Side-chain chemistry at a nanobody interface with a DUF2283 protein

An acidic protein surface poses a particular problem for a binder: its carboxylates are well solvated, and covering them is costly unless new partners replace the water. The target here, a DUF2283 domain-containing protein from Gloeocapsopsis, presents such a surface, formed mostly by strands on which acidic, hydroxyl-bearing and hydrophobic side chains lie close together. None of the binders described has been made or assayed, and all structures and binding effects are computed.

Target sequence: MKFTYDKATDDAYIKFSPKSVVDSIEIEEDIVFDLDENDEVIGVEILSLKNKTPEQLRNIYRYSEYPIKNEDIQELKDIFSCFIPCGV

Starting nanobody: QVQLQESGGGLVQAGGSLRLSCAASGRTFSVEAMGWFRKAPGKEREFVAAIRLKYGRTYYADSVKGRFAFSRDNAKNTVYLQMNSLKPEDTAVYYCVARDSDDRGMGDEELYDYWGQGTQVTVSS

Residues are numbered sequentially along each chain, without an antibody numbering scheme. In the starting model, the binder's CDR2 residues Tyr55, Arg57 and Tyr59 meet target Ser24, Val32 and the Glu45/Leu47 pair, respectively. In CDR3, Arg104 pairs with target Asp34 and Glu45, while the backbone at positions 106 and 107 hydrogen-bonds to target Asp6. Each trial mutates the binder and is compared with the template, meaning the best design up to that point.

1. The Y55L, R57Y and R104H variant is predicted to show reduced binding to the target. It cannot be placed reliably, so its contacts are unknown. In the template, Arg104 rests against target Tyr13 and forms salt bridges with Asp34 and Glu45. A shorter, mostly neutral histidine is unlikely to reproduce these, although the two CDR2 mutations may also contribute.

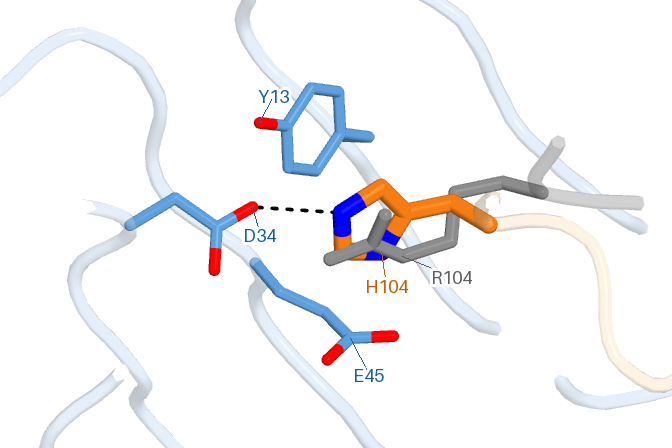
R104H near target Tyr13, Asp34 and Glu45, with the old side chain in gray, the new one in orange and target residues in blue. Dashes in these pictures mark polar contacts in a single prediction; the text goes by what most predictions agree on, which may be fewer bonds.

2. Following Y55F and G107E, the complex shows impaired predicted binding. Its geometry is uncertain. Phenylalanine removes only the hydroxyl of the ring lying against target Ser24, whereas glutamate adds a negative charge where the binder's backbone bonds to target Asp6. Repulsion is plausible, but neither mutation is tested alone.

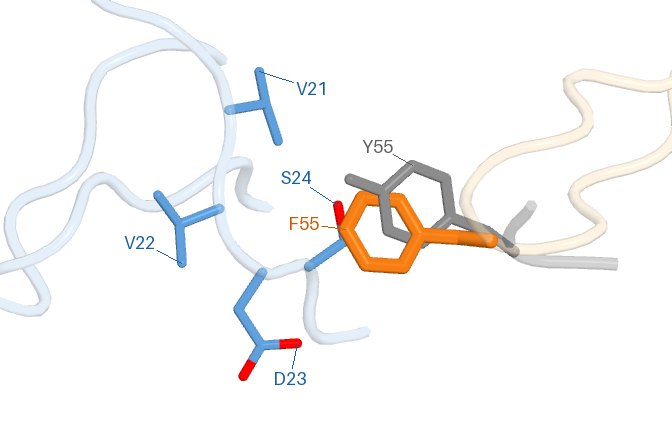
Y55F beside target Val21, Val22, Asp23 and Ser24.

3. When D108S is modeled, the stability of the complex is essentially unaffected. The binder's Asp108 only grazes target Asp6, so removing its charge may matter little here. The variant has no dependable pose to confirm this, and the starting design remains the template.

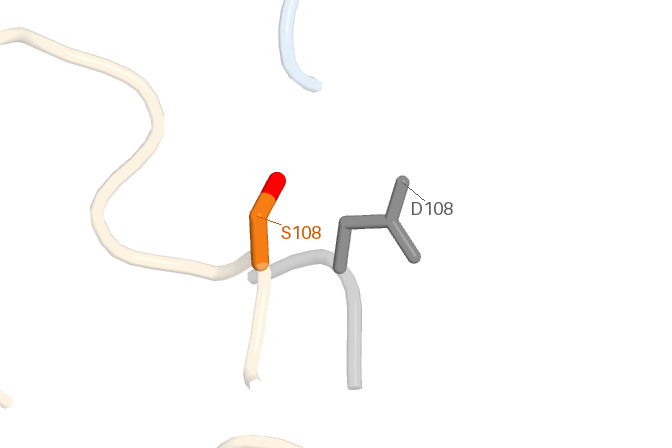
D108S, with no target residue close enough to be drawn.

4. For this binder, M106W is predicted to help binding. Methionine at this CDR3 position offers a backbone hydrogen bond to target Asp6. Tryptophan keeps it, lies against target Thr9 and Asp11, and hydrogen-bonds to Asp11, as suits a broad ring carrying an NH donor. In CDR2, Arg52 also gains bonds to target Ser24 and Asp34, and Arg57 a salt bridge with target Glu26. This variant becomes the template.

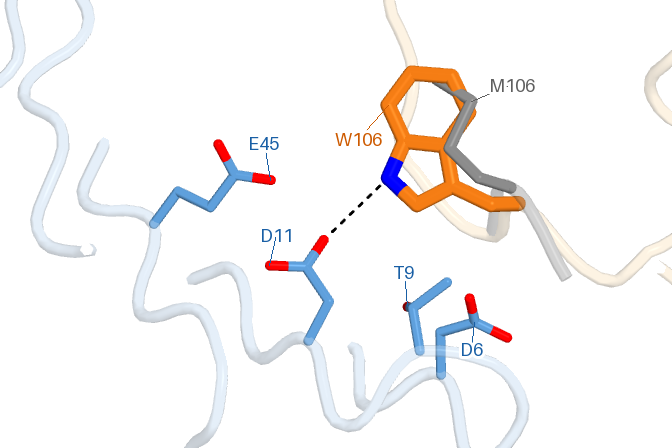
M106W among target Asp6, Thr9, Asp11 and Glu45.

5. The G105H variant is expected to bind the target less well. Glycine at this CDR3 position scarcely reaches target Asp6, and histidine adds contact with target Thr4. However, the bonds just gained by the binder's Arg52 and Arg57 disappear, suggesting that this pose accommodates the ring at the expense of CDR2.

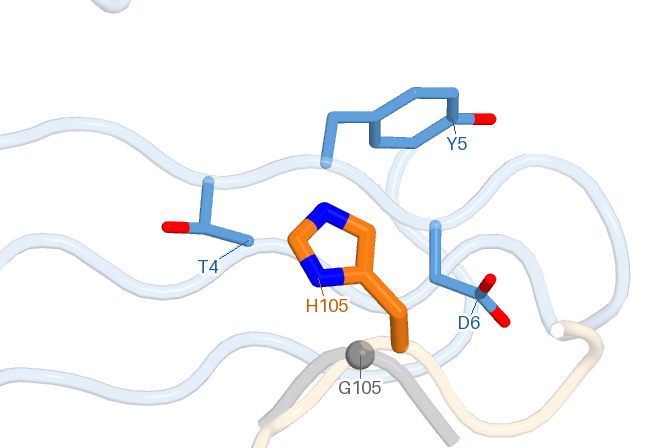
G105H next to target Thr4, Tyr5 and Asp6.

6. Following Y55I, G105H and G107R, predicted binding is greatly improved. The binder shifts on the target. Ile55 lies against target Val21, Val22 and Asp23, a more hydrophobic setting than the Asp23 and Ser24 met by tyrosine. His105 now hydrogen-bonds to target Thr4 and also contacts Tyr5, Asp6 and Ala12. Arg107 replaces glycine's backbone bond to target Asp6 with a salt bridge to Asp11, a hydrogen bond to Ser48 and contact with Leu47.

   The binder's Arg57 takes over from Arg52 in bonding to target Ser24, while its framework Phe47 leaves target Ala8 and Thr9. Since G105H alone is unfavorable, its fit probably depends on the accompanying mutations and the new pose. The gain belongs to the combination, and all three are carried forward.

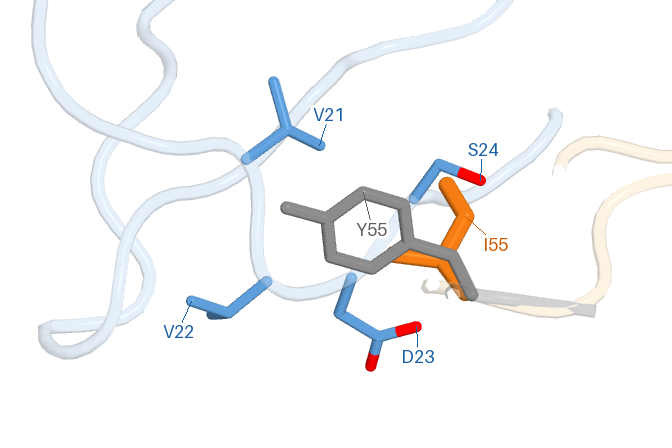
Y55I beside target Val21, Val22, Asp23 and Ser24, with the old binder laid onto the new pose.

7. When I55T and Y59F are modeled, the complex is strongly destabilized. No reliable arrangement emerges. Threonine places a polar group where isoleucine meets the target's valines, and phenylalanine lacks the hydroxyl through which Tyr59 bonds to target Glu45. Either small change could be responsible.

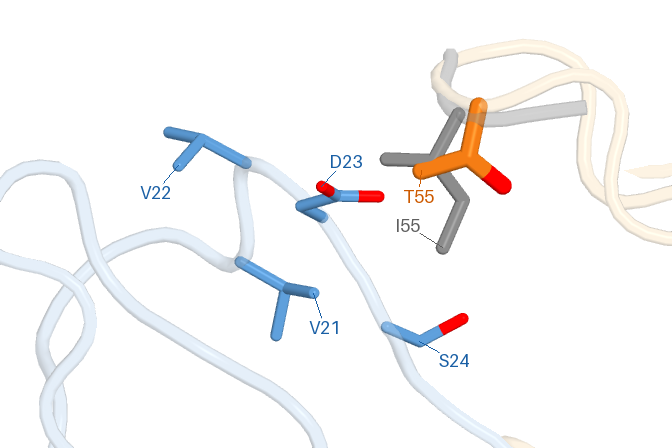
I55T near target Val21, Val22, Asp23 and Ser24, with the variant laid onto the template's pose.

8. For this binder, R57I with R107Q is predicted to hinder binding severely. The variant's position is unresolved. Isoleucine might cover target Val32 but cannot supply Arg57's hydrogen bonds to the backbone and side chain of target Ser24. Glutamine can hydrogen-bond, yet lacks the charge that pairs Arg107 with target Asp11.

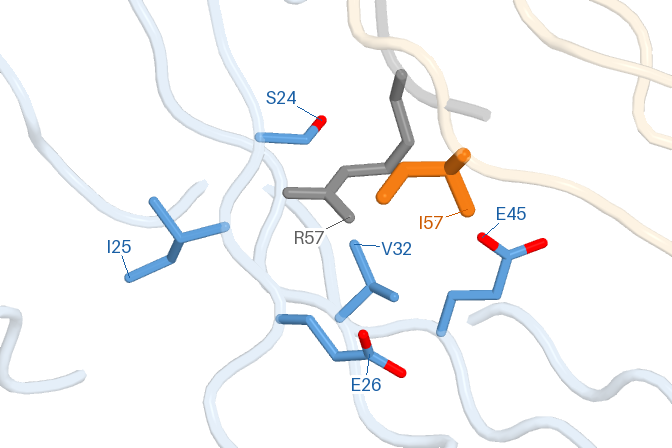
R57I near target Ser24, Glu26 and Val32.

9. The R104W and D108R variant shows greatly reduced binding in the model. Arg108 turns a like-charge encounter with target Asp6 into a salt bridge, and Trp104 spreads across target Thr4, Asp6, Asp11, Ala12 and Tyr13. However, Arg104's hydrogen bond to Tyr13 and salt bridge with target Asp34 are lost, as are hydrogen bonds from the binder's Arg57 to Ser24 and His105 to Thr4. The added contacts apparently cannot repay these polar losses.

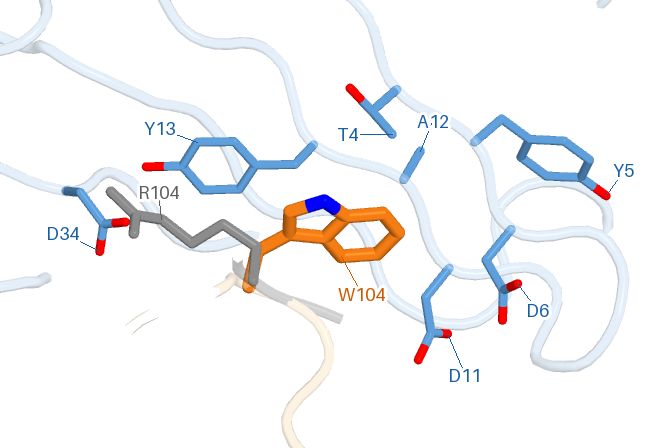
R104W among target Thr4, Asp6, Asp11, Ala12, Tyr13 and Asp34.

10. Following Y59R, the complex shows severely impaired predicted binding. The binder's Tyr59 hydrogen-bonds to target Glu45 while its ring lies against Glu45 and Leu47. Arginine could in principle pair with the glutamate, but the model finds no settled pose. This single mutation suggests that the position needs tyrosine's shape and hydroxyl placement more than a complementary charge.

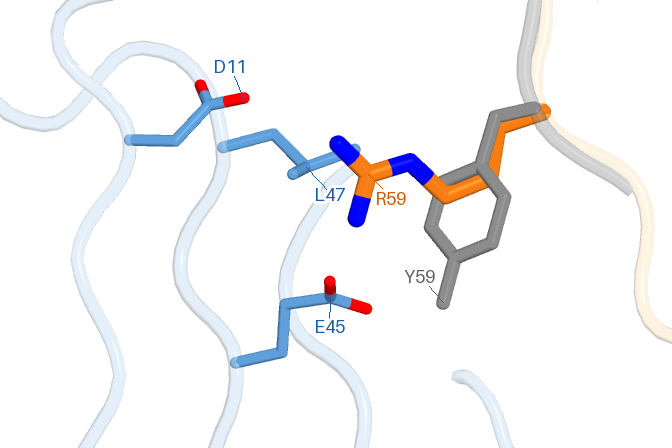
Y59R near target Asp11, Glu45 and Leu47, with the variant laid onto the template's pose.

11. When R57I, Y59F and W106L are modeled, the complex is much less stable. Its contacts cannot be assigned. Since the pose shifted, the binder's Trp106 only brushes target Glu45, so the likelier cause is the removal of the CDR2 donors to target Ser24 and Glu45, though this is not isolated.

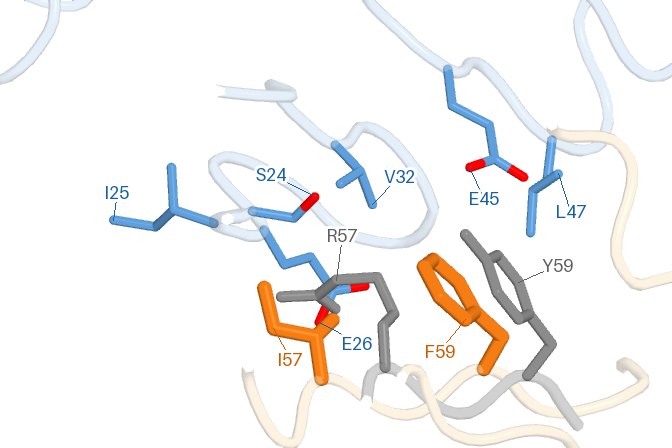
R57I and Y59F near target Ser24, Val32, Glu45 and Leu47.

12. For this binder, Y59W with R107Y is expected to hinder binding greatly. Again the placement is doubtful. Tryptophan is bulkier than Tyr59 and holds its donor in a different place relative to target Glu45, while tyrosine at 107 cannot form a salt bridge with target Asp11.

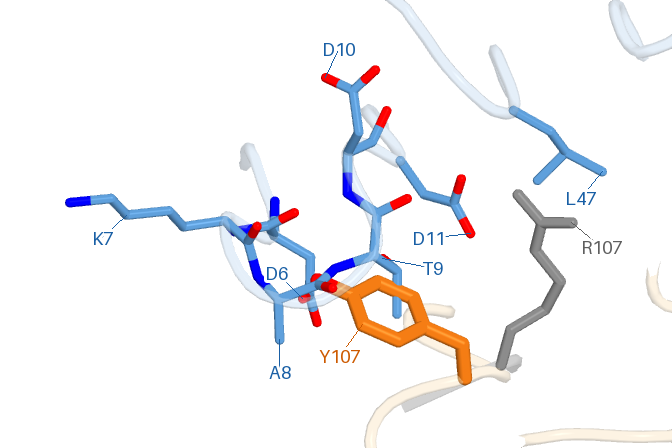
R107Y near target Thr9, Asp11 and Leu47, with the variant laid onto the template's pose.

13. The D100V and D108S variant is predicted to show improved binding. In this template the binder's Asp108 sits against target Asp6, and serine converts that like-charge contact into a hydrogen bond. The closer approach may explain why D108S, neutral in trial 3, now accompanies a gain. Position 100 has no persistent target contact with either side chain, but an effect through loop shape or net charge cannot be excluded. The binder's His105 loses contact with Asp6, and its Arg104 nears the like charge of target Lys15. Both mutations enter the template.

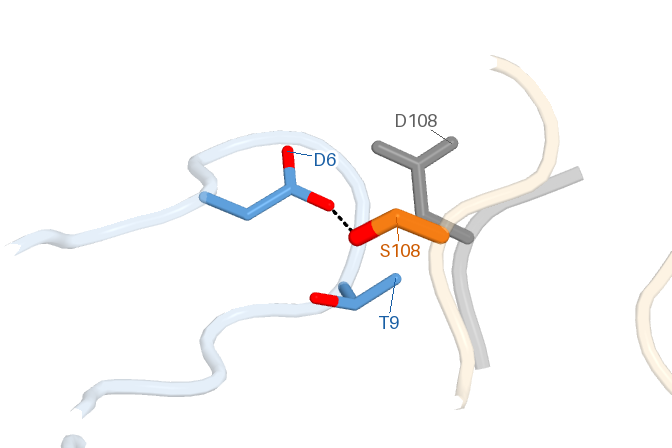
D108S beside target Asp6 and Thr9.

14. Following R52K and R57K, computed binding is much weaker. Both positive charges are conserved: Lys52 keeps the salt bridge with target Asp34 and adds a hydrogen bond to Ser24, and Lys57 pairs with target Glu26. What disappears is Arg57's bonding to the backbone and side chain of Ser24. The geometry of the guanidinium group therefore seems to matter beyond its charge, though the two mutations are not separated.

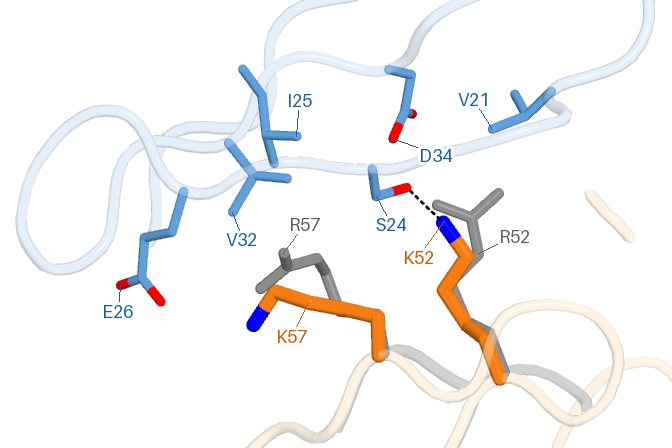
R52K and R57K near target Ser24, Glu26, Val32 and Asp34.

15. When R57P, Y59L and S108I are modeled, the complex is heavily destabilized. No trustworthy structure results. The mutations remove the side-chain donors to target Ser24, Glu45 and Asp6, respectively, and proline may also distort CDR2.

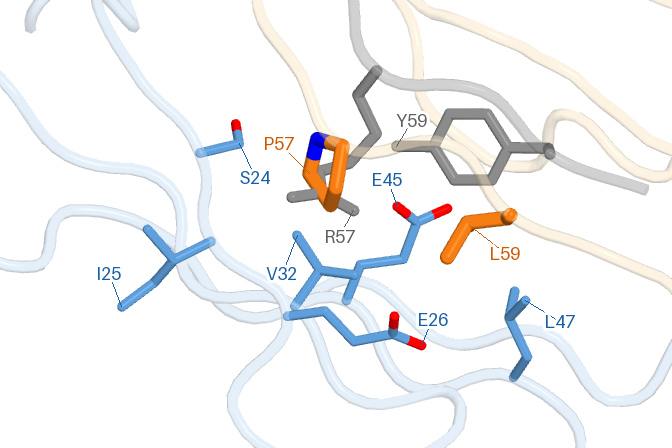
R57P and Y59L near target Ser24, Val32, Glu45 and Leu47.

16. For this binder, I55W is predicted to hinder binding sharply. Isoleucine contacts target Val22 and Asp23, whereas tryptophan contacts Val21 and Val22, and the binder's nearby Arg57 loses a hydrogen bond to target Ser24. The large ring probably disturbs the seating of CDR2, so hydrophobicity alone appears insufficient.

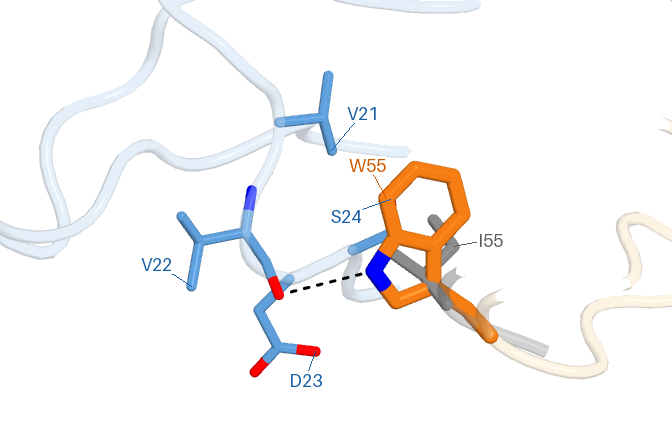
I55W beside target Val21, Val22, Asp23 and Ser24.

17. The I55V and R107Y variant is expected to show greatly reduced binding. The shorter valine retains target Asp23 but loses Val22. Tyr107 lies against target Thr9 and Leu47, giving up arginine's bonds to Asp11 and Ser48. The binder's Arg57 also leaves target Ser24 for Glu26. A new hydrogen bond from its His105 to target Asp11 does not appear to compensate.

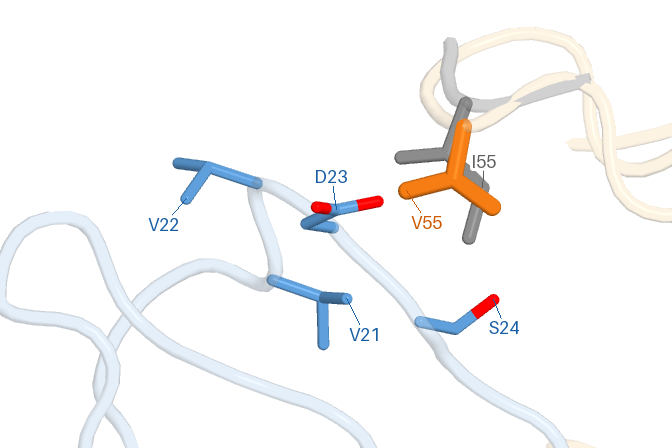
I55V beside target Val21, Val22, Asp23 and Ser24.

The best design overall is that of trial 13, carrying Y55I, D100V, G105H, M106W, G107R and D108S. Its interface is modeled with confidence, and its predicted binding is far better than that of the starting nanobody.

Final nanobody: QVQLQESGGGLVQAGGSLRLSCAASGRTFSVEAMGWFRKAPGKEREFVAAIRLKIGRTYYADSVKGRFAFSRDNAKNTVYLQMNSLKPEDTAVYYCVARVSDDRHWRSEELYDYWGQGTQVTVSS

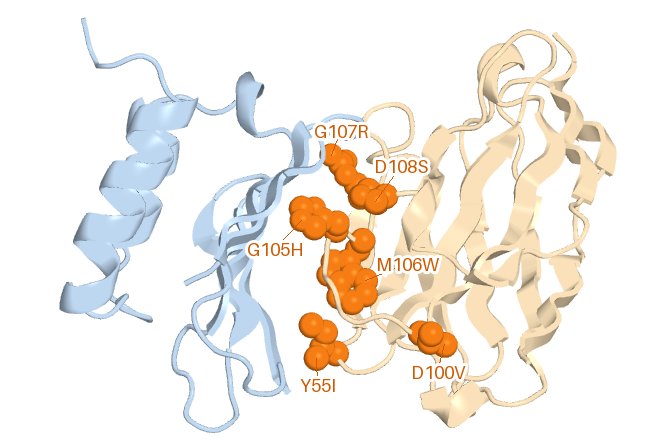
The whole final complex, with the target in pale blue, the binder in pale orange and side chains that differ from the start as orange spheres.

Against this target, the predictions favor well-placed hydrogen-bond donors and positive charges around a few close-fitting nonpolar contacts. In CDR2, they favor arginine at 52 for target Asp34, isoleucine at 55 against Val22 and Asp23, arginine at 57 for Ser24 and Val32, and tyrosine at 59 for Glu45 and Leu47. In CDR3, they favor arginine at 104 for target Tyr13 and Asp34, arginine at 107 for Asp11 and Ser48, and a small hydroxyl-bearing residue at 108 for Asp6. Histidine at 105 suits target Thr4, Tyr5 and Ala12, but is favored only alongside Ile55 and Arg107. The binder's Trp106 helps in the earlier pose and has little direct role in the final one, while its framework Lys65 pairs with target Asp30. Many of these preferences rest on combined mutations and remain inferences.

The predictions disfavor an acidic side chain pressed against target Asp6, a bulky ring at binder position 55, and the replacements tried for the binder's Tyr59 and interface arginines. They also caution against judging a mutation by its local gains, since an added contact or salt bridge repeatedly accompanies weaker computed binding when the hydrogen bonds from CDR2 to target Ser24 are disrupted.